# Designing a minibinder for a HEAT repeat protein

The target is a HEAT repeat domain-containing protein from Actinomycetes.

Target sequence: MFGKKRETHFIVLNDLDDGREAVRRALETAAAEDVPGLQRALRILDGASVAEDPKIRWTRQVLEKAGIDPLEREVQAVREVRKELPGLPLVAAVEMVRALNPEARRKR

Starting binder sequence: NREREREAERLAERLRRYLRRMRSNPYFSREELKEVFEYLVELLAQGNPEYQELAEQVWEALEKAADQQ

In silico complex, binder last:
């Protein structure tokens, strides 16, 4: 996964991304008769990725390990995320931390 | 778009005032820091590159103030 959301340096662990990449590679060499099935498989994998975003899961794990409550200590949370991903743009780190906070979305 | 630009200017002006206060006054409450963070989040959400430097300066001041608790 590369930084499509204003991220210049980003590390993502994502088993679904591995599966999608494998299907994309298979499409590059697939016989014409196999292309519709592989495209369908890719659509199914895209739907499965609607589950929790791996970036959200990663962010939660980082903050839990650090003992930081992202609801109460948002500045420290953003700083911790940027510490773990050197070079991560401010806006991206804020978005990752805010994605953990459904109460802020409800109030605003 | 024009209304969004006016809102961004108001946010930026407000954040510039907070930035000056944070640089000159060492005492900010947790509630004030949270308020500044909320305005920073609103500015970043607009995605206007004109204010990127201001956003980074405000962020640096927030980090420093949070360490001084």
């Amino acid at each position: 996964m590369f930084g499509k959301k204003r991220e210049t340096h980003f590390i993502v662990l994502n088993d679904l991304d591995d599966g999608r990449e494998a299907v994309r590679r298979a499409l590059e060499t697939a016989a014409a008769e196999d292309v519709p099935g592989l495209q369908r498989a890719l659509r199914i994998l895209d739907g499965a990725s609607v589950a929790e975003d791996p970036k959200i899961r990663w962010t939660r794990q980082v903050l839990e390990k650090a003992g930081i409550d992202p609801l109460e200590r948002e500045v420290q949370a953003v700083r911790e995320v940027r510490k773990e991903l050197p070079g991560l743009p401010l806006v991206a780190a804020v978005e990752m931390v805010r994605a953990l906070n459904p109460e802020a979305r409800r109030k605003r | 778009n024009r209304e969004r630009e006016r809102e961004a200017e108001r946010l930026a002006e407000r954040l510039r005032r907070y930035l000056r206060r944070m640089r000159s006054n060492p005492y900010f409450s947790r509630e004030e820091l949270k308020e500044v963070f909320e305005y920073l989040v609103e500015l970043l959400a607009q995605g206007n590159p004109e204010y990127q430097e201001l956003a980074e300066q405000v962020w640096e001041a927030l980090e420093k103030a949070a360490d001084q608790q």

All structures and binding outcomes described here are computed rather than measured.

## Design 1

What happens when Ala45, in the binder's second helix, changes to Gln?

Prediction: Ala45 to Gln is expected to make no real difference. Neither side chain keeps a steady contact with the target. Elsewhere, binder Lys34 loses its hydrogen bond to the backbone of target Leu71, and binder Phe37 leaves target Val78, at no evident cost. The starting design is retained.

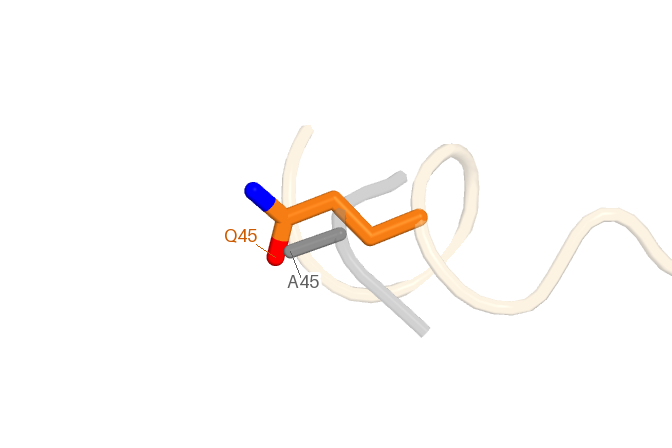
Binder Ala45 to Gln, with the old side chain gray and the new one orange; target residues, otherwise blue, are too distant to appear. In every panel, a dashed line is a polar contact in that particular model; only those that persist from model to model count as bonds in the text.

## Design 2

How does the binder respond to Leu33 to Ile, also in its second helix?

Prediction: This replacement is expected to help. Leu33 has no lasting target contact, whereas Ile33 grazes target Val75. Branching closer to the backbone may suit that nonpolar neighbor, though so light a contact is a thin explanation. With Ile33, this becomes the best design so far.

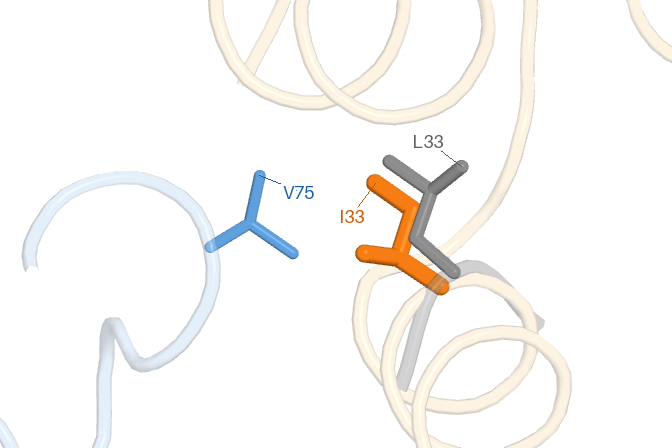
Binder Leu33 to Ile beside target Val75.

## Design 3

With Ile33 in place, what does Ala45 to Gln do to the binder?

Prediction: It is predicted to be harmless, without bringing a gain. Unlike alanine, Gln45 just reaches target Arg108, while binder Leu62 loses its packing against target Val75. Position 45 appears peripheral to the interface, and Ala45 stays.

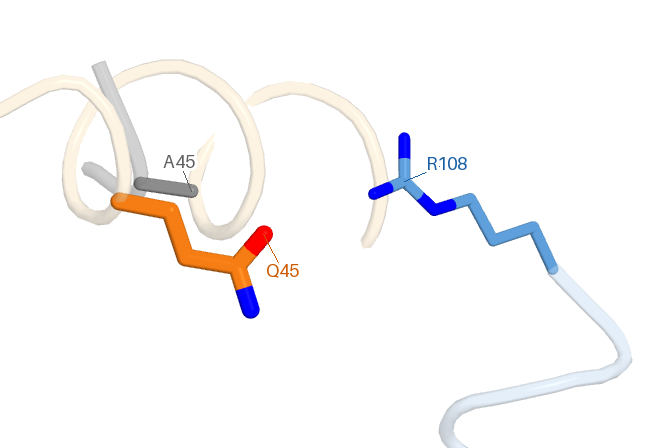
Binder Ala45 to Gln with target Arg108.

## Design 4

What follows from combining Lys34 to Glu and Leu40 to Ser in the binder's second helix?

Prediction: The pair is strongly disfavored by the calculation and is dropped. Binder Lys34 lightly contacts target Leu71, Glu72 and Glu74, while binder Leu40 has no steady partner on the target. The variant cannot be placed reliably, so its contacts are unknown. Glutamate might repel the acidic target residues, and serine might weaken the binder's fold, but the effects cannot be separated.

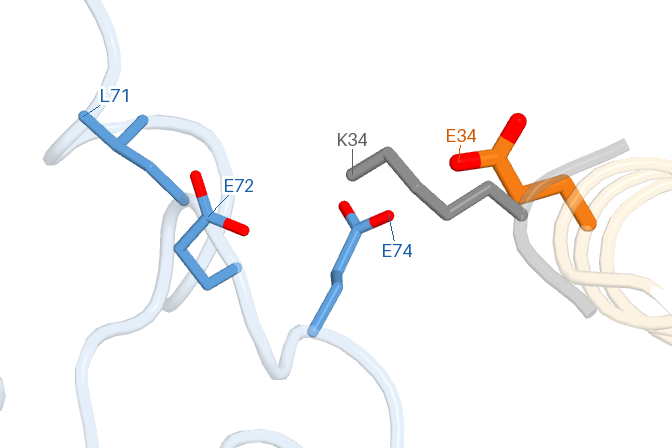
Binder Lys34 to Glu with target Leu71, Glu72 and Glu74.

## Design 5

Val41 to Leu enlarges a side chain in the binder's second helix. What is the effect?

Prediction: The replacement is predicted to be harmful. Val41 rests against target Arg98, whereas leucine meets target Val94 instead. Binder Phe37 also loses contact with target Val78, and binder Leu62 with target Val75. The extra bulk may nudge the helices out of their fit, and Val41 is kept.

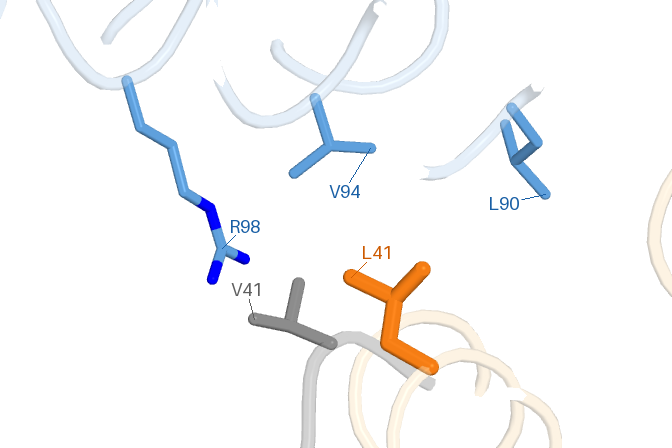
Binder Val41 to Leu among target Leu90, Val94 and Arg98.

## Design 6

How does the binder fare with Arg30 to Glu in its second helix and Trp59 to Phe in its third?

Prediction: Together they are expected to hurt badly, and the pair is set aside. Beforehand, binder Arg30 lies near the similarly charged target Arg73, and binder Trp59 lies against target Val75, Val78, Arg79 and Leu90. Reversing the charge might seem to relieve repulsion, but no dependable arrangement of the complex emerges. This design alone cannot show which replacement is responsible.

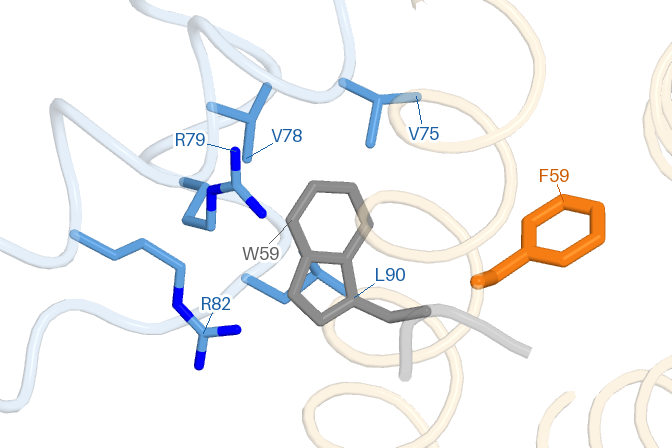
Binder Trp59 to Phe, overlaid on the earlier design's pose, with target Val75, Val78, Arg79, Arg82 and Leu90.

## Design 7

What comes of placing an aromatic ring in the binder's second helix, with Lys34 to Tyr?

Prediction: Tyrosine is disfavored by the calculation. Where lysine only brushes target Leu71, Glu72 and Glu74, tyrosine packs against target Glu74 and Val75 and hydrogen-bonds to their backbone. These closer contacts may fail to repay the loss of a positive charge beside an acidic patch. Lys34 remains.

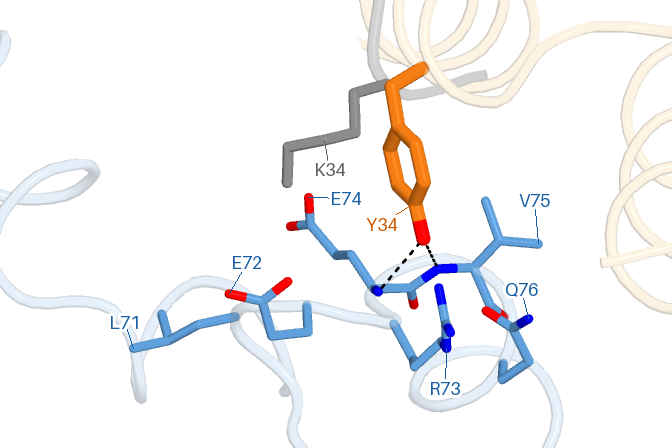
Binder Lys34 to Tyr alongside the target stretch from Leu71 to Gln76.

## Design 8

What if Asn1 to Ser, at the binder's amino terminus, accompanies Glu38 to Met in its second helix?

Prediction: The combination is predicted to be helpful. Binder position 1 has no steady target contact in either form. Binder Glu38 forms a salt bridge with target Arg98 but also sits near the negative charge of target Glu74, whereas Met38 merely skims that arginine. Removing the repulsion may outweigh losing the bridge, although neither replacement is tested alone. Both enter the best design so far, joining Ile33.

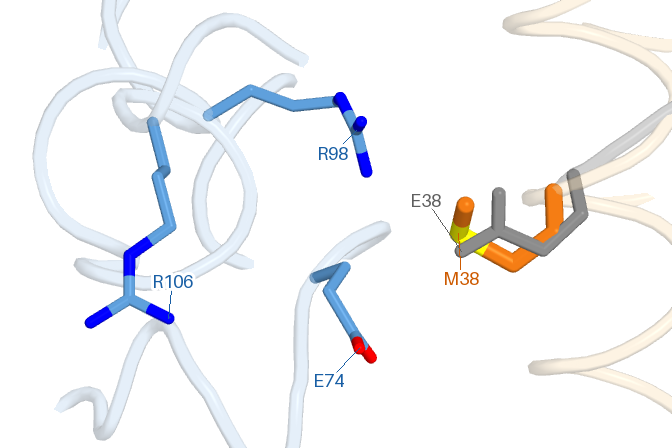
Binder Glu38 to Met with target Glu74, Arg98 and Arg106.

## Design 9

How does Leu44 to Trp, in the binder's second helix, affect the design?

Prediction: It is expected to hurt a great deal. Leucine nestles against target Leu90, Val91 and Val94, a nonpolar patch. Tryptophan keeps only Val91 of these and meets the charged target Glu95, suggesting that its broad ring fits the patch poorly. A new contact between binder Ala66 and target Gln76 does not compensate, and Leu44 stays.

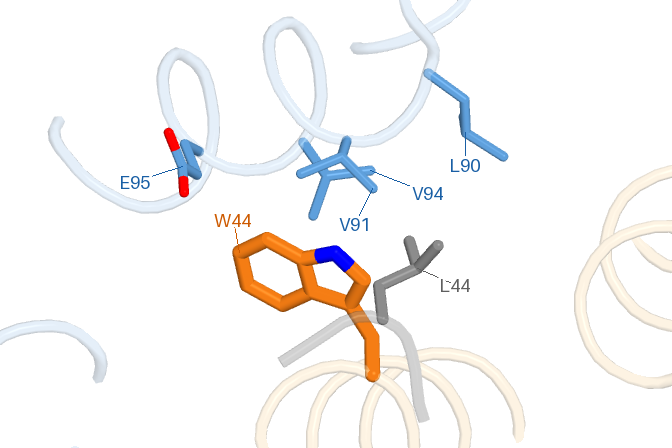
Binder Leu44 to Trp with target Leu90, Val91, Val94 and Glu95.

## Design 10

What does Trp59 to Phe do on its own in the binder's third helix?

Prediction: This replacement is favored by the calculation. Phenylalanine preserves the packing against target Val75, Val78, Arg79 and Leu90. Binder Glu56 also gains a salt bridge with target Arg82 and a contact with target Leu90, perhaps because the smaller ring lets the helix settle closer.

Phe59 joins the best design so far. The outcome of Design 6 therefore probably reflects Arg30 to Glu, the pairing itself, or the different binder sequence at that stage.

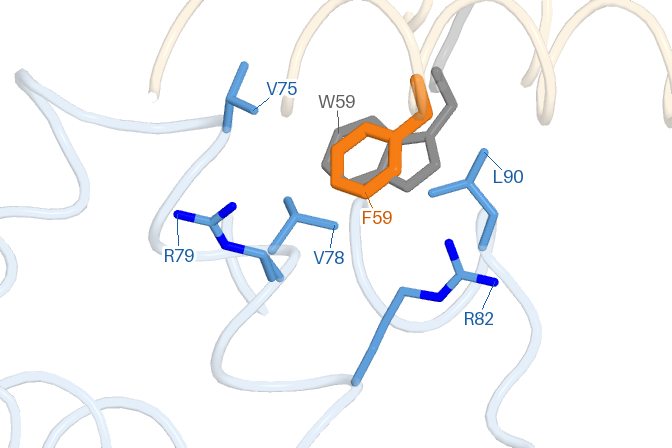
Binder Trp59 to Phe among target Val75, Val78, Arg79, Arg82 and Leu90.

## Design 11

Lys34 to Arg exchanges one positive binder side chain for another. How does it compare?

Prediction: The exchange is predicted to be neutral. By now, binder Lys34 forms a salt bridge with target Glu74 and a hydrogen bond to the backbone of target Leu71. Arginine keeps only the bridge, which suggests that charge matters more here than that hydrogen bond. Lys34 is carried forward.

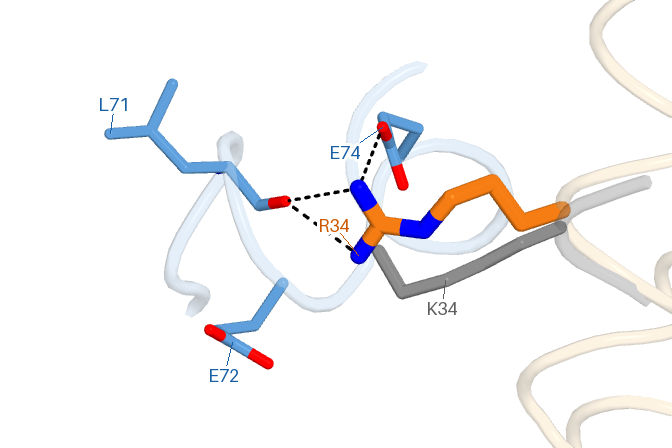
Binder Lys34 to Arg near target Leu71, Glu72 and Glu74.

## Design 12

What happens when binder Leu44 to Trp is paired with Leu62 to Ile in the third helix?

Prediction: This design is heavily disfavored by the calculation. Binder Leu44 ordinarily covers target Leu90, Val91 and Val94, and binder Leu62 meets target Val75, but the variant's placement is too uncertain to assign contacts. The tryptophan could account for the result, as in Design 9, so little can be said about isoleucine. Both leucines are retained.

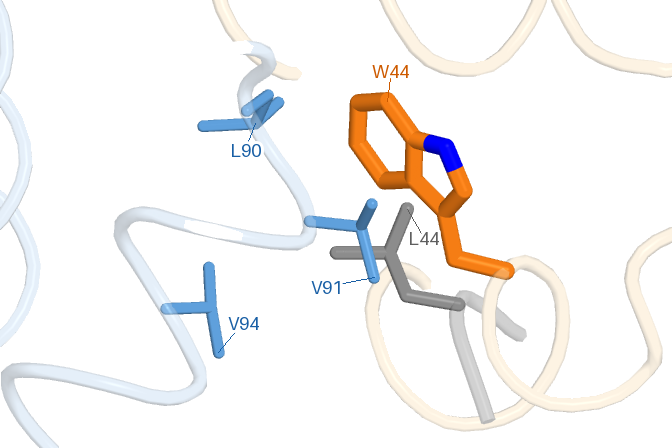
Binder Leu44 to Trp with target Leu90, Val91 and Val94.

## Design 13

How do Arg30 to Asn and Phe59 to Tyr act together in the binder?

Prediction: They are predicted to be very harmful, and neither is kept. Asn30 removes a positive charge near target Arg73 and only grazes that residue. Tyr59 still lies against target Val78, Arg79 and Leu90 and hydrogen-bonds to the backbone of target Val75 and Arg79, but it loses the packing against Val75. Binder Lys34 also loses its bonds to target Leu71 and Glu74.

Accommodating a hydroxyl in a largely nonpolar site may shift the binder, though the asparagine could also contribute.

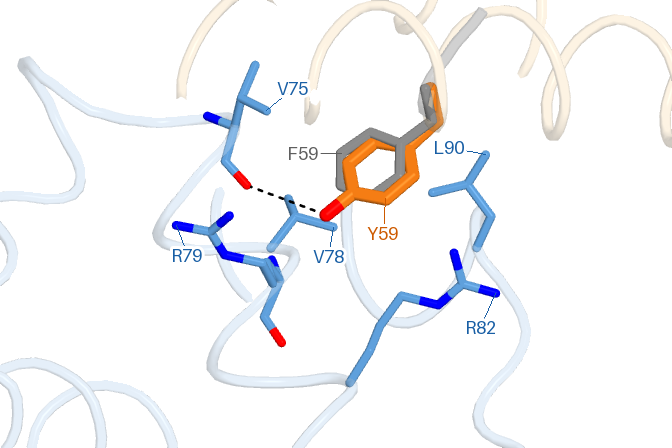
Binder Phe59 to Tyr with target Val75, Val78, Arg79, Arg82 and Leu90.

## Design 14

What results from Met38 to Glu, which restores a starting binder residue, together with Leu62 to Trp?

Prediction: These replacements are expected to hurt severely. In place of methionine's light touch, Glu38 regains the salt bridge with target Arg98, along with the like-charge encounter with target Glu74. Trp62 contacts target Val75 as leucine does, but binder Phe37 loses its hold on that valine. Repulsion, crowding or both may be responsible. Met38 and Leu62 stay.

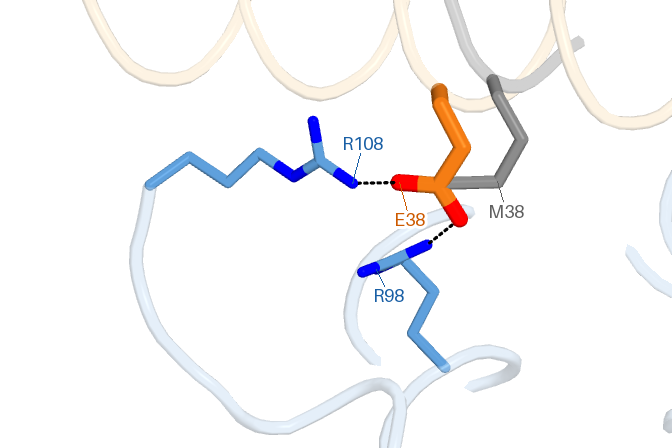
Binder Met38 to Glu with target Arg98 and Arg108.

## Design 15

What is the effect of shortening a side chain in the binder's second helix, with Val41 to Ala?

Prediction: Alanine is predicted to be harmless, with no advantage. Like valine, it rests against target Arg98, which binder Phe37 now reaches too. Taken with Design 5, this suggests that the position tolerates losing bulk more readily than gaining it. The best design so far keeps Val41.

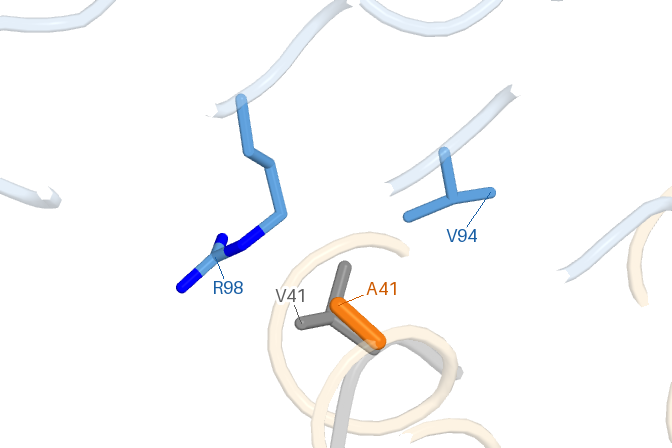
Binder Val41 to Ala beside target Val94 and Arg98.

## Design 16

How does the design respond to Arg30 to Lys in the binder's second helix?

Prediction: The calculation neither favors nor disfavors it. Arginine sits near the positive target Arg73, whereas lysine makes glancing contact with the negative target Glu72. The new pairing looks more compatible but may be too slight to matter. Arg30 remains.

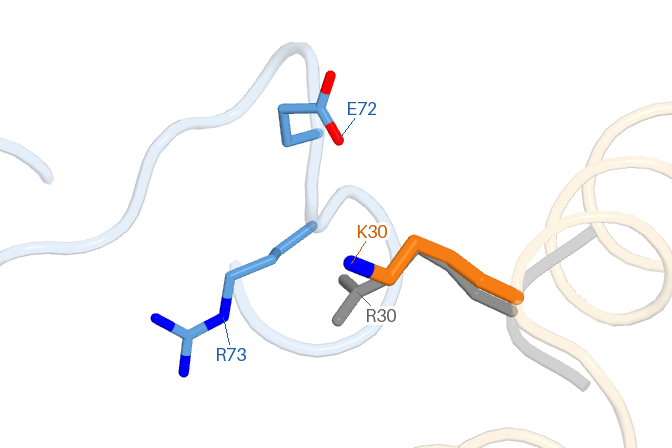
Binder Arg30 to Lys near target Glu72 and Arg73.

## Design 17

What if Arg30 to Lys comes with Ala45 to Arg on the same binder helix?

Prediction: The pair is expected to leave binding about the same. Lys30 again trades proximity to target Arg73 for a brush with target Glu72. Where alanine has no steady contact, Arg45 brings a positive charge near target Arg98, and binder Ala66 gains contact with target Gln76. These effects may be small or may cancel. Neither replacement is adopted.

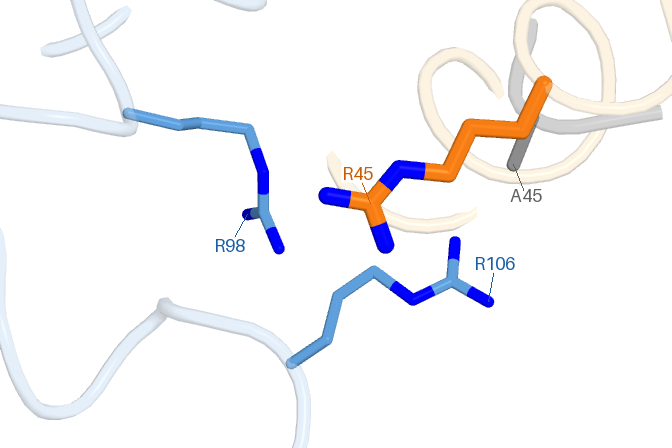
Binder Ala45 to Arg with target Arg98 and Arg106.

## Design 18

How do Leu62 to Arg and Glu63 to Leu, neighbors in the binder's third helix, fare together?

Prediction: This pair is predicted to be highly harmful and is discarded. Beforehand, binder Leu62 packs against target Val75, and binder Glu63 against target Arg79. Afterward, the calculation finds no trustworthy binding position. Putting a charge beside the valine and removing an acidic partner from the arginine are both plausible costs, but neither is isolated.

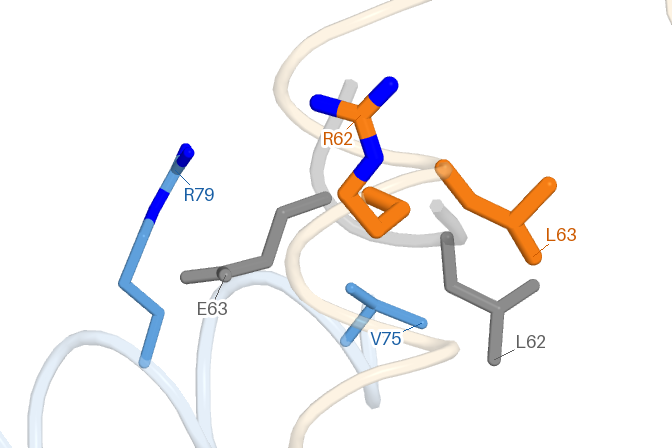
Binder Leu62 to Arg and Glu63 to Leu, overlaid on the earlier design's pose, with target Val75 and Arg79.

## The final design

The overall best is Design 10, which carries Asn1 to Ser, Leu33 to Ile, Glu38 to Met and Trp59 to Phe. The calculation strongly favors it over the starting binder, and its interface is predicted with confidence.

Final binder sequence: SREREREAERLAERLRRYLRRMRSNPYFSREEIKEVFMYLVELLAQGNPEYQELAEQVFEALEKAADQQ

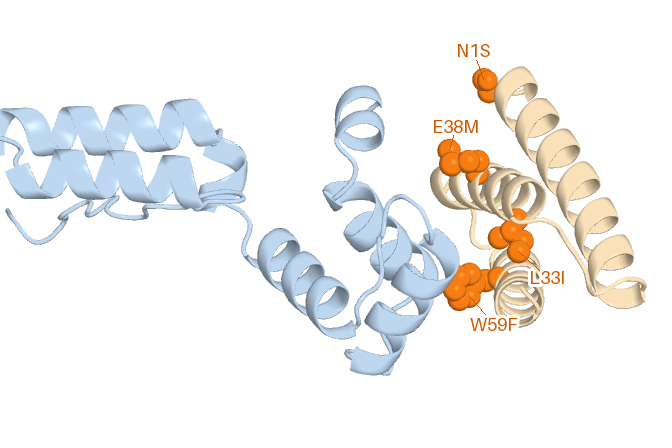
The whole final complex, with the target pale blue, the binder pale orange and the side chains that differ from the start as orange spheres.

## What this target wants from a binder

The predictions favor a nonpolar face of well-fitted side chains on the binder's second and third helices. Binder Phe37 lies against target Glu74, Val75, Val78 and Val94, while binder Leu44 covers target Leu90, Val91 and Val94. Binder Phe59 spans target Val75, Val78, Arg79 and Leu90, and binder Leu62 adds to the packing around target Val75. On the binder, the calculation prefers Phe to Trp at 59, Leu to Trp at 44, Val or Ala to Leu at 41, and Ile to Leu at 33.

Around this face, the favored design pairs opposite charges: binder Lys34 with target Glu74, binder Glu56 with target Arg82, and binder Asp67 with target Arg79. Of these binder positions only 34 is varied, and Arg serves about equally there. Uncharged Met appears preferable to Glu at binder position 38, though that evidence comes from paired replacements. Binder position 45 looks tolerant, and position 30 accepts Lys as well as Arg.

The predictions argue against extra bulk at binder positions 41 and 44, and against giving up the positive charge at 34. Binder Tyr59, Glu or Asn at 30, and Trp or Arg at 62 also deserve caution, although each appears only with another replacement. New hydrogen bonds are no guarantee of better predicted binding, since both tyrosine designs gain them and are still disfavored.